Antibody Fv design against MK1619

Target, the archaeal DNA-binding protein MK1619: MTDPELERIRRKKIMELQRKLEESQEKKVEEEREKKALEEAQRRAMLRRILTPEARERLARVRLARPQLAQAVENYLLQLAQTGQLKEKIDEDQLKRILKQVSDATRKEYRIRFKRK

Starting Fv, with VH and VL each numbered sequentially: VH: EVQLVESGGGLVQPGGSLRLSCAASGFAFRLFKMNWVRQAPGKGLEWVGEINLTLLGGTTHYAESVKGRFTISRDDSKNSLYLQMNSLKTEDTAVYYCARLNFLNNPNSGEDGEFGPWGQGTTVTVSS VL: DIVMTQTPLSLSVTPGQPASISCKSSQSLDPDSEFISLNWVLQKPGQSPQRLIYEVSNRFSGVPDRFSGSGSGTDFTLKISRVEAEDVGVYYCMQMQGLSTFGQGTKLEIK

Modelled complex:
Amino acid sequence: MTDPELERIRRKKIMELQRKLEESQEKKVEEEREKKALEEAQRRAMLRRILTPEARERLARVRLARPQLAQAVENYLLQLAQTGQLKEKIDEDQLKRILKQVSDATRKEYRIRFKRK
Amino acid sequence: EVQLVESGGGLVQPGGSLRLSCAASGFAFRLFKMNWVRQAPGKGLEWVGEINLTLLGGTTHYAESVKGRFTISRDDSKNSLYLQMNSLKTEDTAVYYCARLNFLNNPNSGEDGEFGPWGQGTTVTVSS
Amino acid sequence: DIVMTQTPLSLSVTPGQPASISCKSSQSLDPDSEFISLNWVLQKPGQSPQRLIYEVSNRFSGVPDRFSGSGSGTDFTLKISRVEAEDVGVYYCMQMQGLSTFGQGTKLEIK
Repeated sequence: MTDPELERIRRKKIMELQRKLEESQEKKVEEEREKKALEEAQRRAMLRRILTPEARERLARVRLARPQLAQAVENYLLQLAQTGQLKEKIDEDQLKRILKQVSDATRKEYRIRFKRK
Repeated sequence: EVQLVESGGGLVQPGGSLRLSCAASGFAFRLFKMNWVRQAPGKGLEWVGEINLTLLGGTTHYAESVKGRFTISRDDSKNSLYLQMNSLKTEDTAVYYCARLNFLNNPNSGEDGEFGPWGQGTTVTVSS
Repeated sequence: DIVMTQTPLSLSVTPGQPASISCKSSQSLDPDSEFISLNWVLQKPGQSPQRLIYEVSNRFSGVPDRFSGSGSGTDFTLKISRVEAEDVGVYYCMQMQGLSTFGQGTKLEIK
């Protein structure tokens, strides 16, 4: 037979475990937010190191108008920086070329800039 | 030093299949668009197709003459480019070159221009 | 596809004399962007193609200044101011404005 007092103790323990699980999940969510914020700060810091002010300004304008293109360009630039082959900051003219190439690379096929025959 | 070495060429009958490989070294392969170009005996250069960076979706484009029969792929972990050729025809007989596209015209990358360098080629002969 | 037509297809030149090769496209290569993707390559006898000119007029590193490129729209030209024996080979124009295509090639020989 189940003792009423024993059943009450079991219910209290179950509720205590549920609170601990909820607290653990809240901590995981907060840790994920902090990790993402740190990663974004590191990305912005790296981009500031590898782009001239004029290039950063152009990229910022592209980000407002075409956020997916800007993201793709940023991903490419960070990969390029990882190679250790950048000797100087990328200037605005170089960024324009990178924007063209990334835009061409991410465009759906056969949408060229002039009519085909 | 940038090197591209093609392999896998040979003699094959019409309707057959062949897979070409291109081993790349001396550069960050994952950051470059790659091409296949061919040259039939006594003929000029013909673009076969291209594959973009995996980072940018790895999209491919093909010359009309090979579309549907040829497939370009890449394995960035092996620094390797591939050309799968199916339903081969006698007009596919050629030397096949892999070529790097300079994704970036940037003095900081040490490379200028939009096209090159080239491999030494591998010969495919399609004959009955 | 954009058809690239080269003229002449064969050229014999006395050493020290100039040479000129024309490349015409079936459609204008003038871009929506700032850049015209028209290139020149050289294939010397028995060798892989090598790079000469990119974006109409820019020489690759190591290309002598006797090579120059020009043009716009549909008409492009490669010039060699003084041909040397090492310049022998087949010259190709190639566009990358749309899907890539090559000209037929121009064979340069020394008289």

Binding was never measured; every structure and outcome here came from a prediction model.

1. The first step swapped VH P107->I and N108->L in CDR-H3. P107 had only grazed target Q94, while N108 lay against target K87 and E88 and hydrogen-bonded to the E88 backbone. The variant was predicted to bind the target better, and it became the working design. I107 packed against target I90, Q94 and I98, and L108 against target L80, Q85 and L86. New backbone hydrogen bonds joined VH I107 to target K87 and VH S109 to target Q85. Together, the aliphatic side chains probably covered a largely hydrophobic patch that proline and asparagine had left underused.

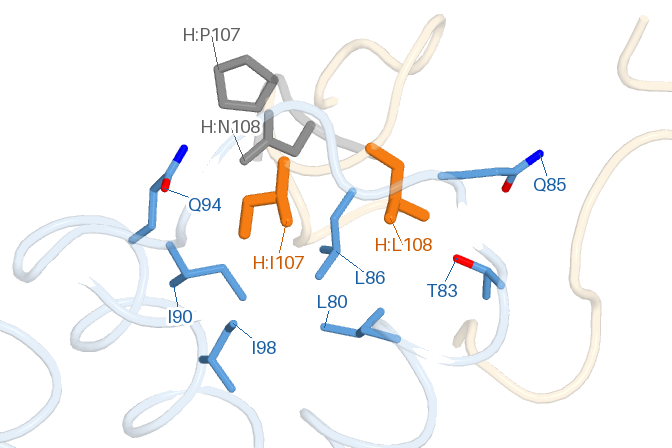
VH P107->I and N108->L with target L80, T83, Q85, L86, I90, Q94 and I98; old side chains are gray, new ones orange and target residues blue. Here and below, any dashes link polar atoms that lie close in one sampled model; a bond that most other predictions lack is treated as absent in the text.

2. Next came VH L31->Y in CDR-H1 and S109->Y in CDR-H3. L31 had contacted target Y76, Q79 and L80, and S109 had hydrogen-bonded to the target Q85 backbone. Following these swaps, predicted binding was far weaker, and both were dropped. The complex could not be placed reliably, so there were no new contacts to read. Crowding by either ring was one possible cause.

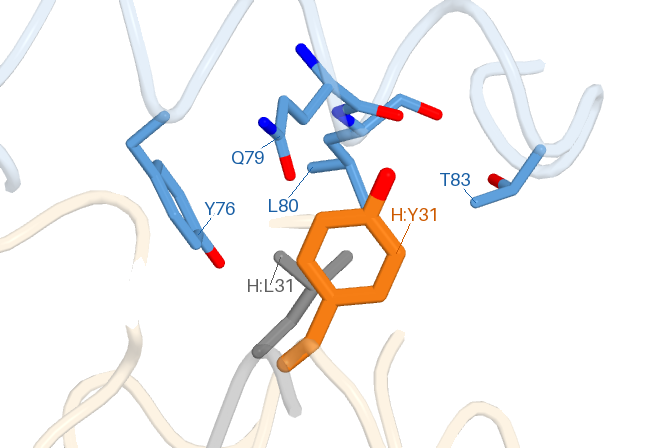
VH L31->Y with target Y76, Q79, L80 and T83.

3. This step combined VH R30->F (CDR-H1) with VL P31->Q (CDR-L1) and Q97->E (CDR-L3). R30 had hydrogen-bonded to target Q79; neither VL residue had a consistent contact. The set appeared highly detrimental to predicted binding and was discarded. No dependable binding geometry emerged. Phenylalanine cannot supply arginine's side-chain hydrogen bond, which may have contributed.

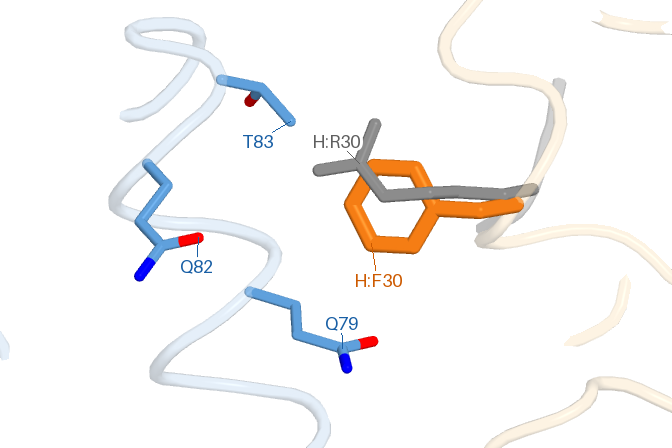
VH R30->F with target Q79, Q82 and T83.

4. VH R30->L and L31->V changed adjacent CDR-H1 residues, the first bonded to target Q79 and the second resting on target Y76, Q79 and L80. This variant was predicted to bind much worse, and the working design stood. Its position on the target was uncertain. Plausibly, leucine gave up a polar contact while the shorter, beta-branched valine fitted the helix surface less well.

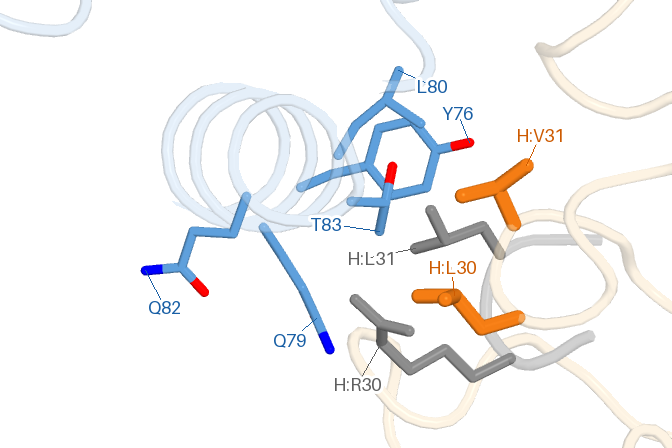
VH R30->L and L31->V with target Y76, Q79, L80, Q82 and T83.

5. VH F103->I in CDR-H3 was paired with VL Q97->E. F103 had lain against target Y76 and Q101, while Q97 had no regular partner. Following the swaps, the Fv was expected to bind about as strongly as before, and neither was kept. In a shifted pose, I103 touched target Y76, I98 and Q101, and E97 formed a salt bridge with target K100. An aromatic ring seemed unnecessary at VH 103, and the added charge pair brought no evident net gain.

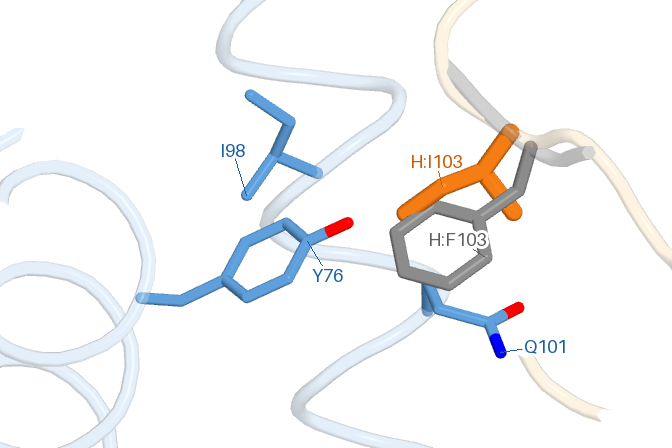
VH F103->I with target Y76, I98 and Q101.

6. The swaps were VH A28->L (CDR-H1), VH I107->W and VL G98->T (CDR-L3). A28 had brushed target T83, I107 had packed against target I90, Q94 and I98, and G98 had no lasting contact. They appeared detrimental to computed binding and were set aside. L28 settled against T83, W107 contacted target E88, K89, I90 and Q94, and T98 stayed unengaged. The Fv moved, and VH L108 lost target L80 and L86. The bulky indole may have displaced its neighbor from that patch.

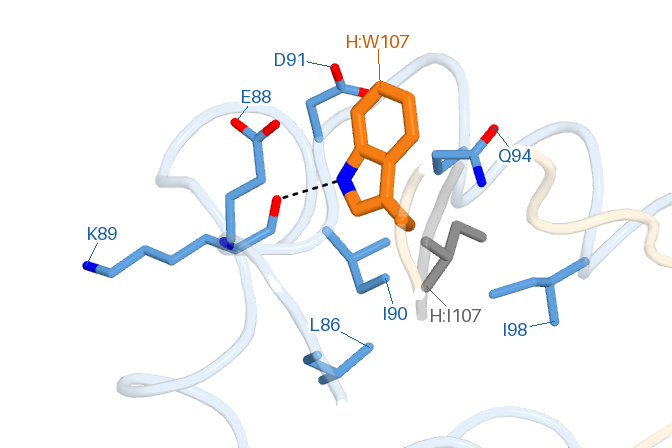
VH I107->W with target L86, E88, K89, I90, D91, Q94 and I98.

7. VH L53->S in CDR-H2 went in with VH L108->D. L53 had touched target Y76, and L108 had covered target L80, Q85 and L86. The prediction for this variant was worse binding, so both leucines stayed. Neither replacement held a contact, the pose changed, and VH I107 lost its backbone bond to target K87. Burying a carboxylate among leucines is costly, which offered a likely explanation, although the swaps were not separated.

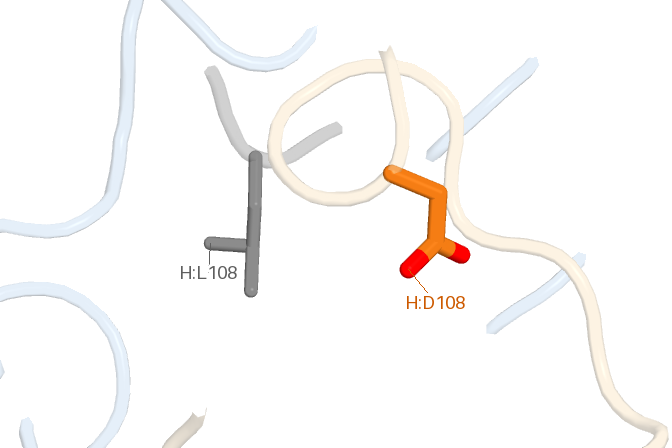
VH L108->D, with the old binder laid onto the new pose and no target residue near enough to draw.

8. This step made VH F103->H, VL E55->Y (CDR-L2) and VL G98->Y. F103 had contacted target Y76 and Q101, E55 had a salt bridge to target R97, and G98 was unengaged. Following the swaps, modelled binding was weaker, and none was retained. H103 only skimmed Q101, Y55 had no stable partner, and Y98 grazed target K108 and R111. The Fv shifted, breaking the backbone bonds of VH L31, I107 and S109. Reduced nonpolar packing and the missing charge pair could both have mattered.

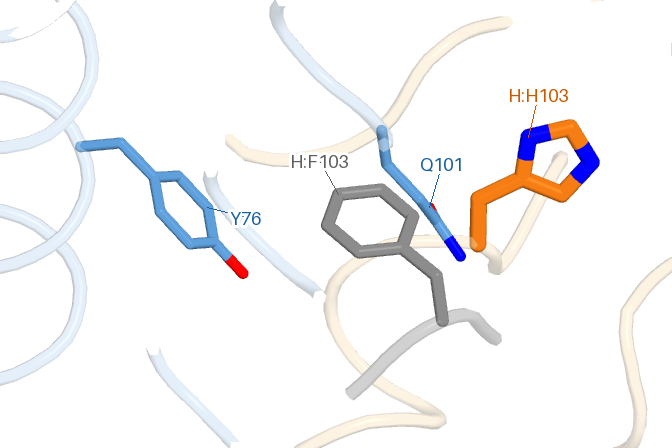
VH F103->H with target Y76 and Q101.

9. VH K33->L in CDR-H1 accompanied VH F103->N. K33 had just reached target Q101, and F103 had rested on target Y76 and Q101. The pair appeared strongly detrimental to predicted binding and was dropped. In the altered pose, L33 made no regular contact and N103 only brushed target R97 and Q101. A small polar amide was probably a poor substitute for the hydrophobic surface beside Y76, though removing the lysine may also have counted.

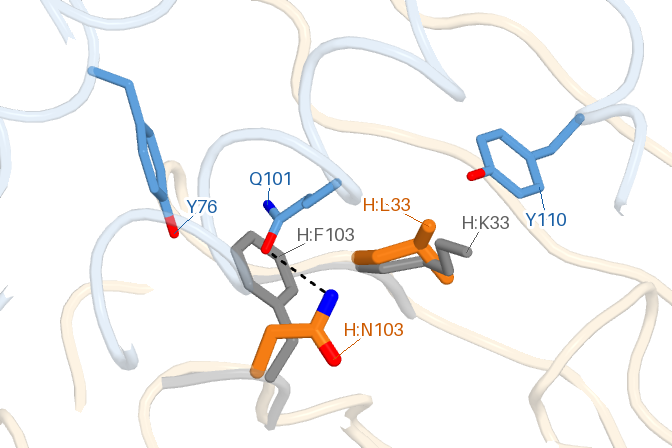
VH K33->L and F103->N with target Y76, Q101 and Y110.

10. VH K33->R was combined with VL E34->Y in CDR-L1. K33 had lightly touched target Q101; E34 had formed a salt bridge with target K96 while sitting near the like-charged target D93. The variant was computed to bind worse, leaving the working design unchanged. R33 found no steady partner, and Y34 packed against K96. As the pose moved, VH L31 lost its backbone bond to target Y76 and VH L108 left target L86. The salt bridge may have been worth more than relief from the nearby repulsion.

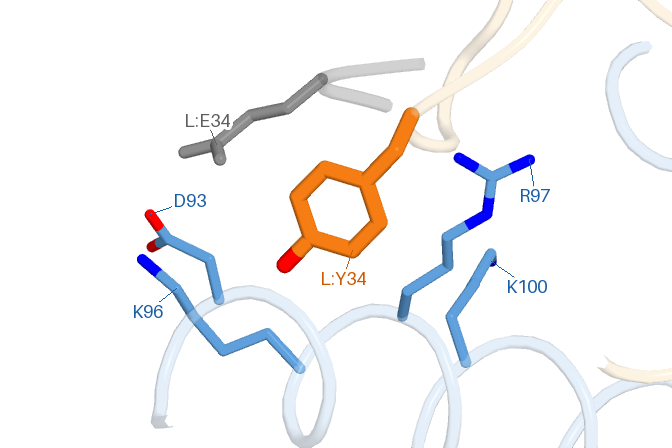
VL E34->Y with target D93, K96, R97 and K100.

11. VH F103->I and VL P31->Q returned, now with VL S100->P in CDR-L3. Only F103 had consistent contacts, with target Y76 and Q101. Following these swaps, the Fv was predicted to bind more strongly, and all three entered the working design. I103 kept both contacts, while neither VL residue engaged the target. VH K33 gained a hydrogen bond to target Q101, and VH L55 and L56 reached target Q79 and A72, respectively. VH L31 lost its backbone bond, and VH I107 lost target I90. Since F103->I had been part of a neutral pair in step 5, the VL swaps may have helped indirectly through loop shape.

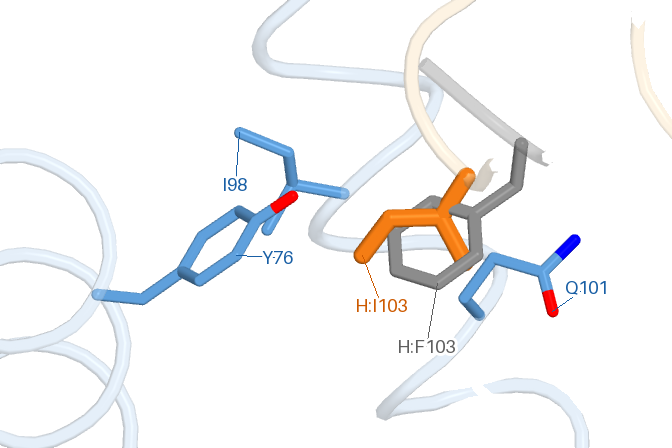
VH F103->I with target Y76, I98 and Q101.

12. The next swaps were VH L31->W and VL G98->E. L31 had sat against target Y76, Q79 and L80; G98 had no persistent contact. They appeared severely detrimental to modelled binding and were discarded. W31 kept those partners and added target T83, while E98 grazed target R107 and K108. However, the Fv shifted, breaking hydrogen bonds from VH R30 to target Q79 and from VH N106 to target K87. With steps 2 and 4, this suggested that VH 31 needed leucine's particular size and shape.

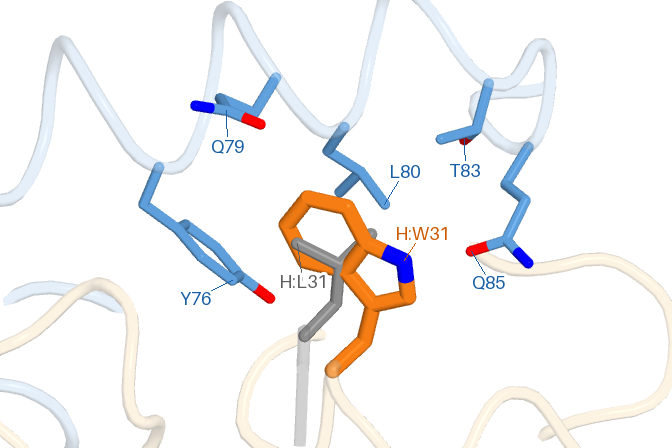
VH L31->W with target Y76, Q79, L80, T83 and Q85.

13. This step brought together VH L53->P, VL S37->D (CDR-L1) and VL N58->K (CDR-L2). L53 had leaned on target Y76, and the VL residues had no stable contacts. This variant was predicted to bind better and became the working design. P53 scarcely reached Y76, and D37 and K58 remained unengaged. In the new pose, VH L31 regained its backbone bond to target Y76, VH I107 recovered target I90, and VH L56 moved from target A72 to A105. VH K33 lost its bond to target Q101, and VH I103 left Y76. Proline may have reshaped CDR-H2, but the swapped residues' own contacts did not explain the gain.

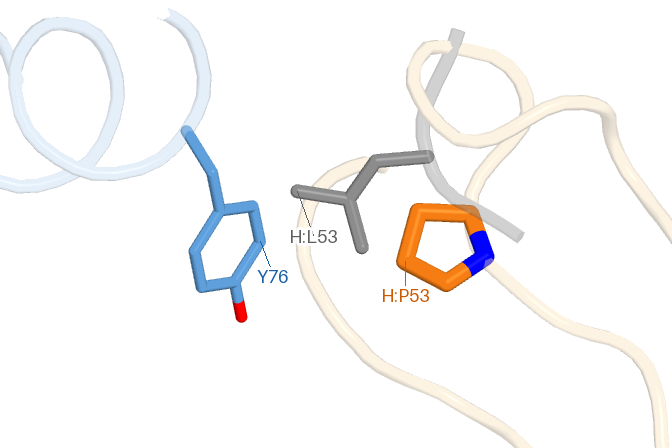
VH L53->P with target Y76.

14. VH E50->W in CDR-H2 was tested with VL Q97->E and L99->M in CDR-L3. Q97 by now had a backbone hydrogen bond to target K100; the others had no regular contact. Following the swaps, expected binding was far weaker, and none was carried forward. W50 brushed target Q101 and D104, E97 formed a salt bridge with K100, and M99 stayed free. The pose shifted and VH I107 lost target I98. The large tryptophan might have disturbed nearby loops, though the contacts hardly accounted for so large a drop.

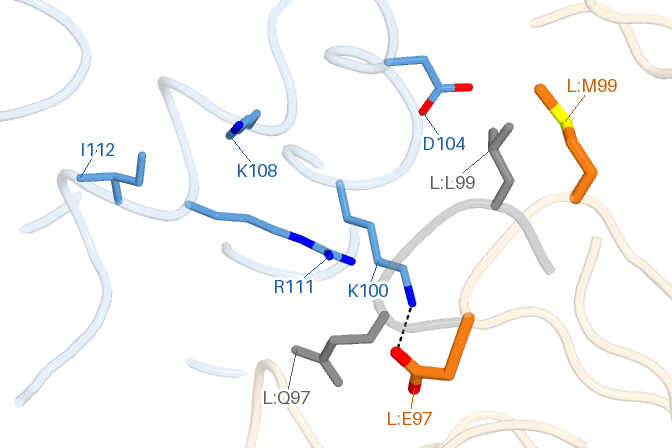
VL Q97->E and L99->M with target K100, D104, K108, R111 and I112.

15. The swaps here were VH R30->Y, VH L55->V (CDR-H2) and VL E55->K. R30 had bonded to target Q79, L55 had touched target Y76 and Q79, and E55 had paired with target R97. The combination appeared detrimental to predicted binding and was dropped. Y30 only skimmed target Q79 and T83, V55 contacted target N75, Y76 and Q79, and K55 had no steady partner. Lysine was probably repelled by R97, which paired with VH E114 in the shifted pose; the lost Q79 bond may have added to the cost.

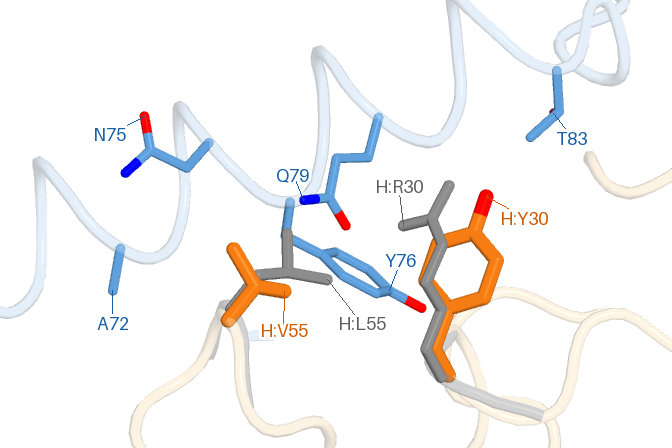
VH R30->Y and L55->V with target A72, N75, Y76, Q79 and T83, the old binder laid onto the new pose.

16. VH R30->H was paired with VL F35->Q in CDR-L1. R30 had hydrogen-bonded to target Q79, and F35 had lain along target R97 and K100. The variant was modelled as binding worse, so the working design stood. H30 kept the Q79 bond, and Q35 packed against and hydrogen-bonded to R97 but no longer covered K100. The Fv moved, costing VL E34 its salt bridge to target R58 and VL M96 its backbone bond to K100. The phenyl ring probably suited the aliphatic stems of R97 and K100 better.

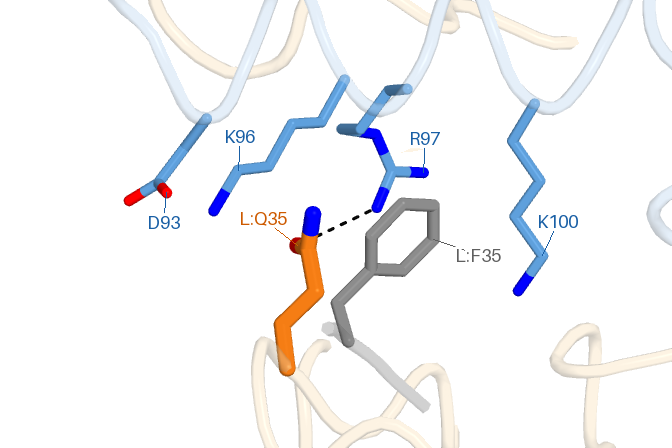
VL F35->Q with target D93, K96, R97 and K100.

17. VH N52->A in CDR-H2 went in with VH N105->A in CDR-H3. N52 had rested on target A105, while N105 had no consistent contact. Following the swaps, predicted binding was weaker, and both asparagines were retained. Neither new alanine engaged the target. In a changed pose, VH L56 and T59 lost target A105, and VH I107 lost target I98. The asparagines may have supported the loop conformations behind those contacts.

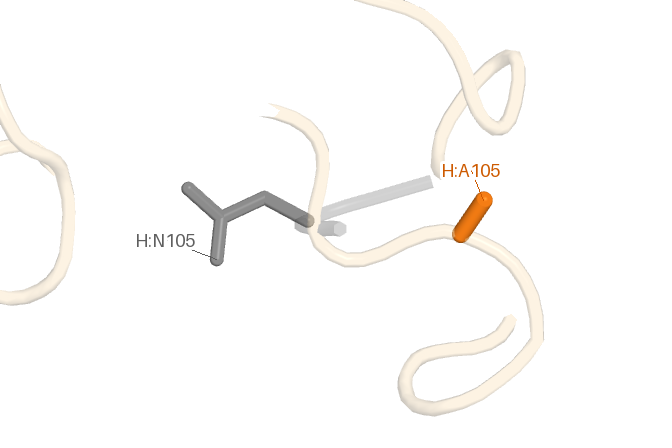
VH N105->A, with the old binder laid onto the new pose and no target residue near enough to draw.

The best design came from step 13 and carried VH L53->P, F103->I, P107->I and N108->L with VL P31->Q, S37->D, N58->K and S100->P. It was predicted to bind far better than the start, with moderate confidence in its interface.

Final Fv: VH: EVQLVESGGGLVQPGGSLRLSCAASGFAFRLFKMNWVRQAPGKGLEWVGEINPTLLGGTTHYAESVKGRFTISRDDSKNSLYLQMNSLKTEDTAVYYCARLNILNNILSGEDGEFGPWGQGTTVTVSS VL: DIVMTQTPLSLSVTPGQPASISCKSSQSLDQDSEFIDLNWVLQKPGQSPQRLIYEVSKRFSGVPDRFSGSGSGTDFTLKISRVEAEDVGVYYCMQMQGLPTFGQGTKLEIK

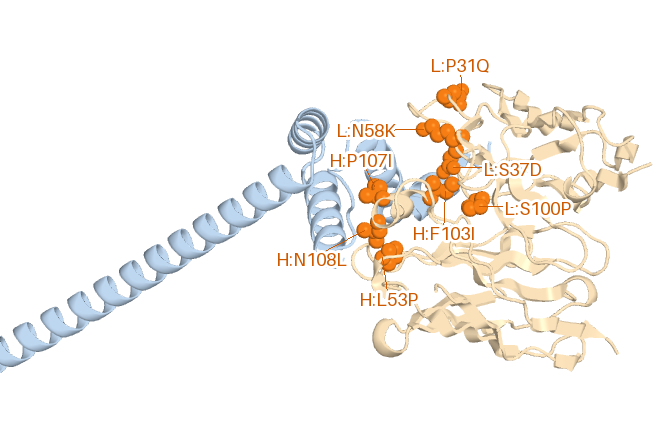
The whole final complex, with the target pale blue, the binder pale orange and side chains that differ from the start as orange spheres.

Overall, the predictions favored medium-sized aliphatic side chains on the target's hydrophobic surface: VH I107 against target I90, Q94 and I98, VH L108 against target L80, Q85 and L86, and VH L31, L55 and L56 around target Y76. VH 103 did best when nonpolar. Around these, the favored designs kept VH R30 bonded to target Q79 and VH N52 and T59 beside target A105. The target's basic residues were best met by acidic VL E34 (target R58 and K96), acidic VL E55 (target R97) and aromatic VL F35 (target R97 and K100), with backbone bonds from VL M96 and Q97 to K100.

The predictions disfavored variants that replaced VH R30 or L31, put tryptophan at VH 50 or 107, made VH 103 polar or VH 108 charged, or removed VL E34, F35 or E55. Every step changed several residues, so these preferences remained inferences, firmest where different swaps at one position agreed.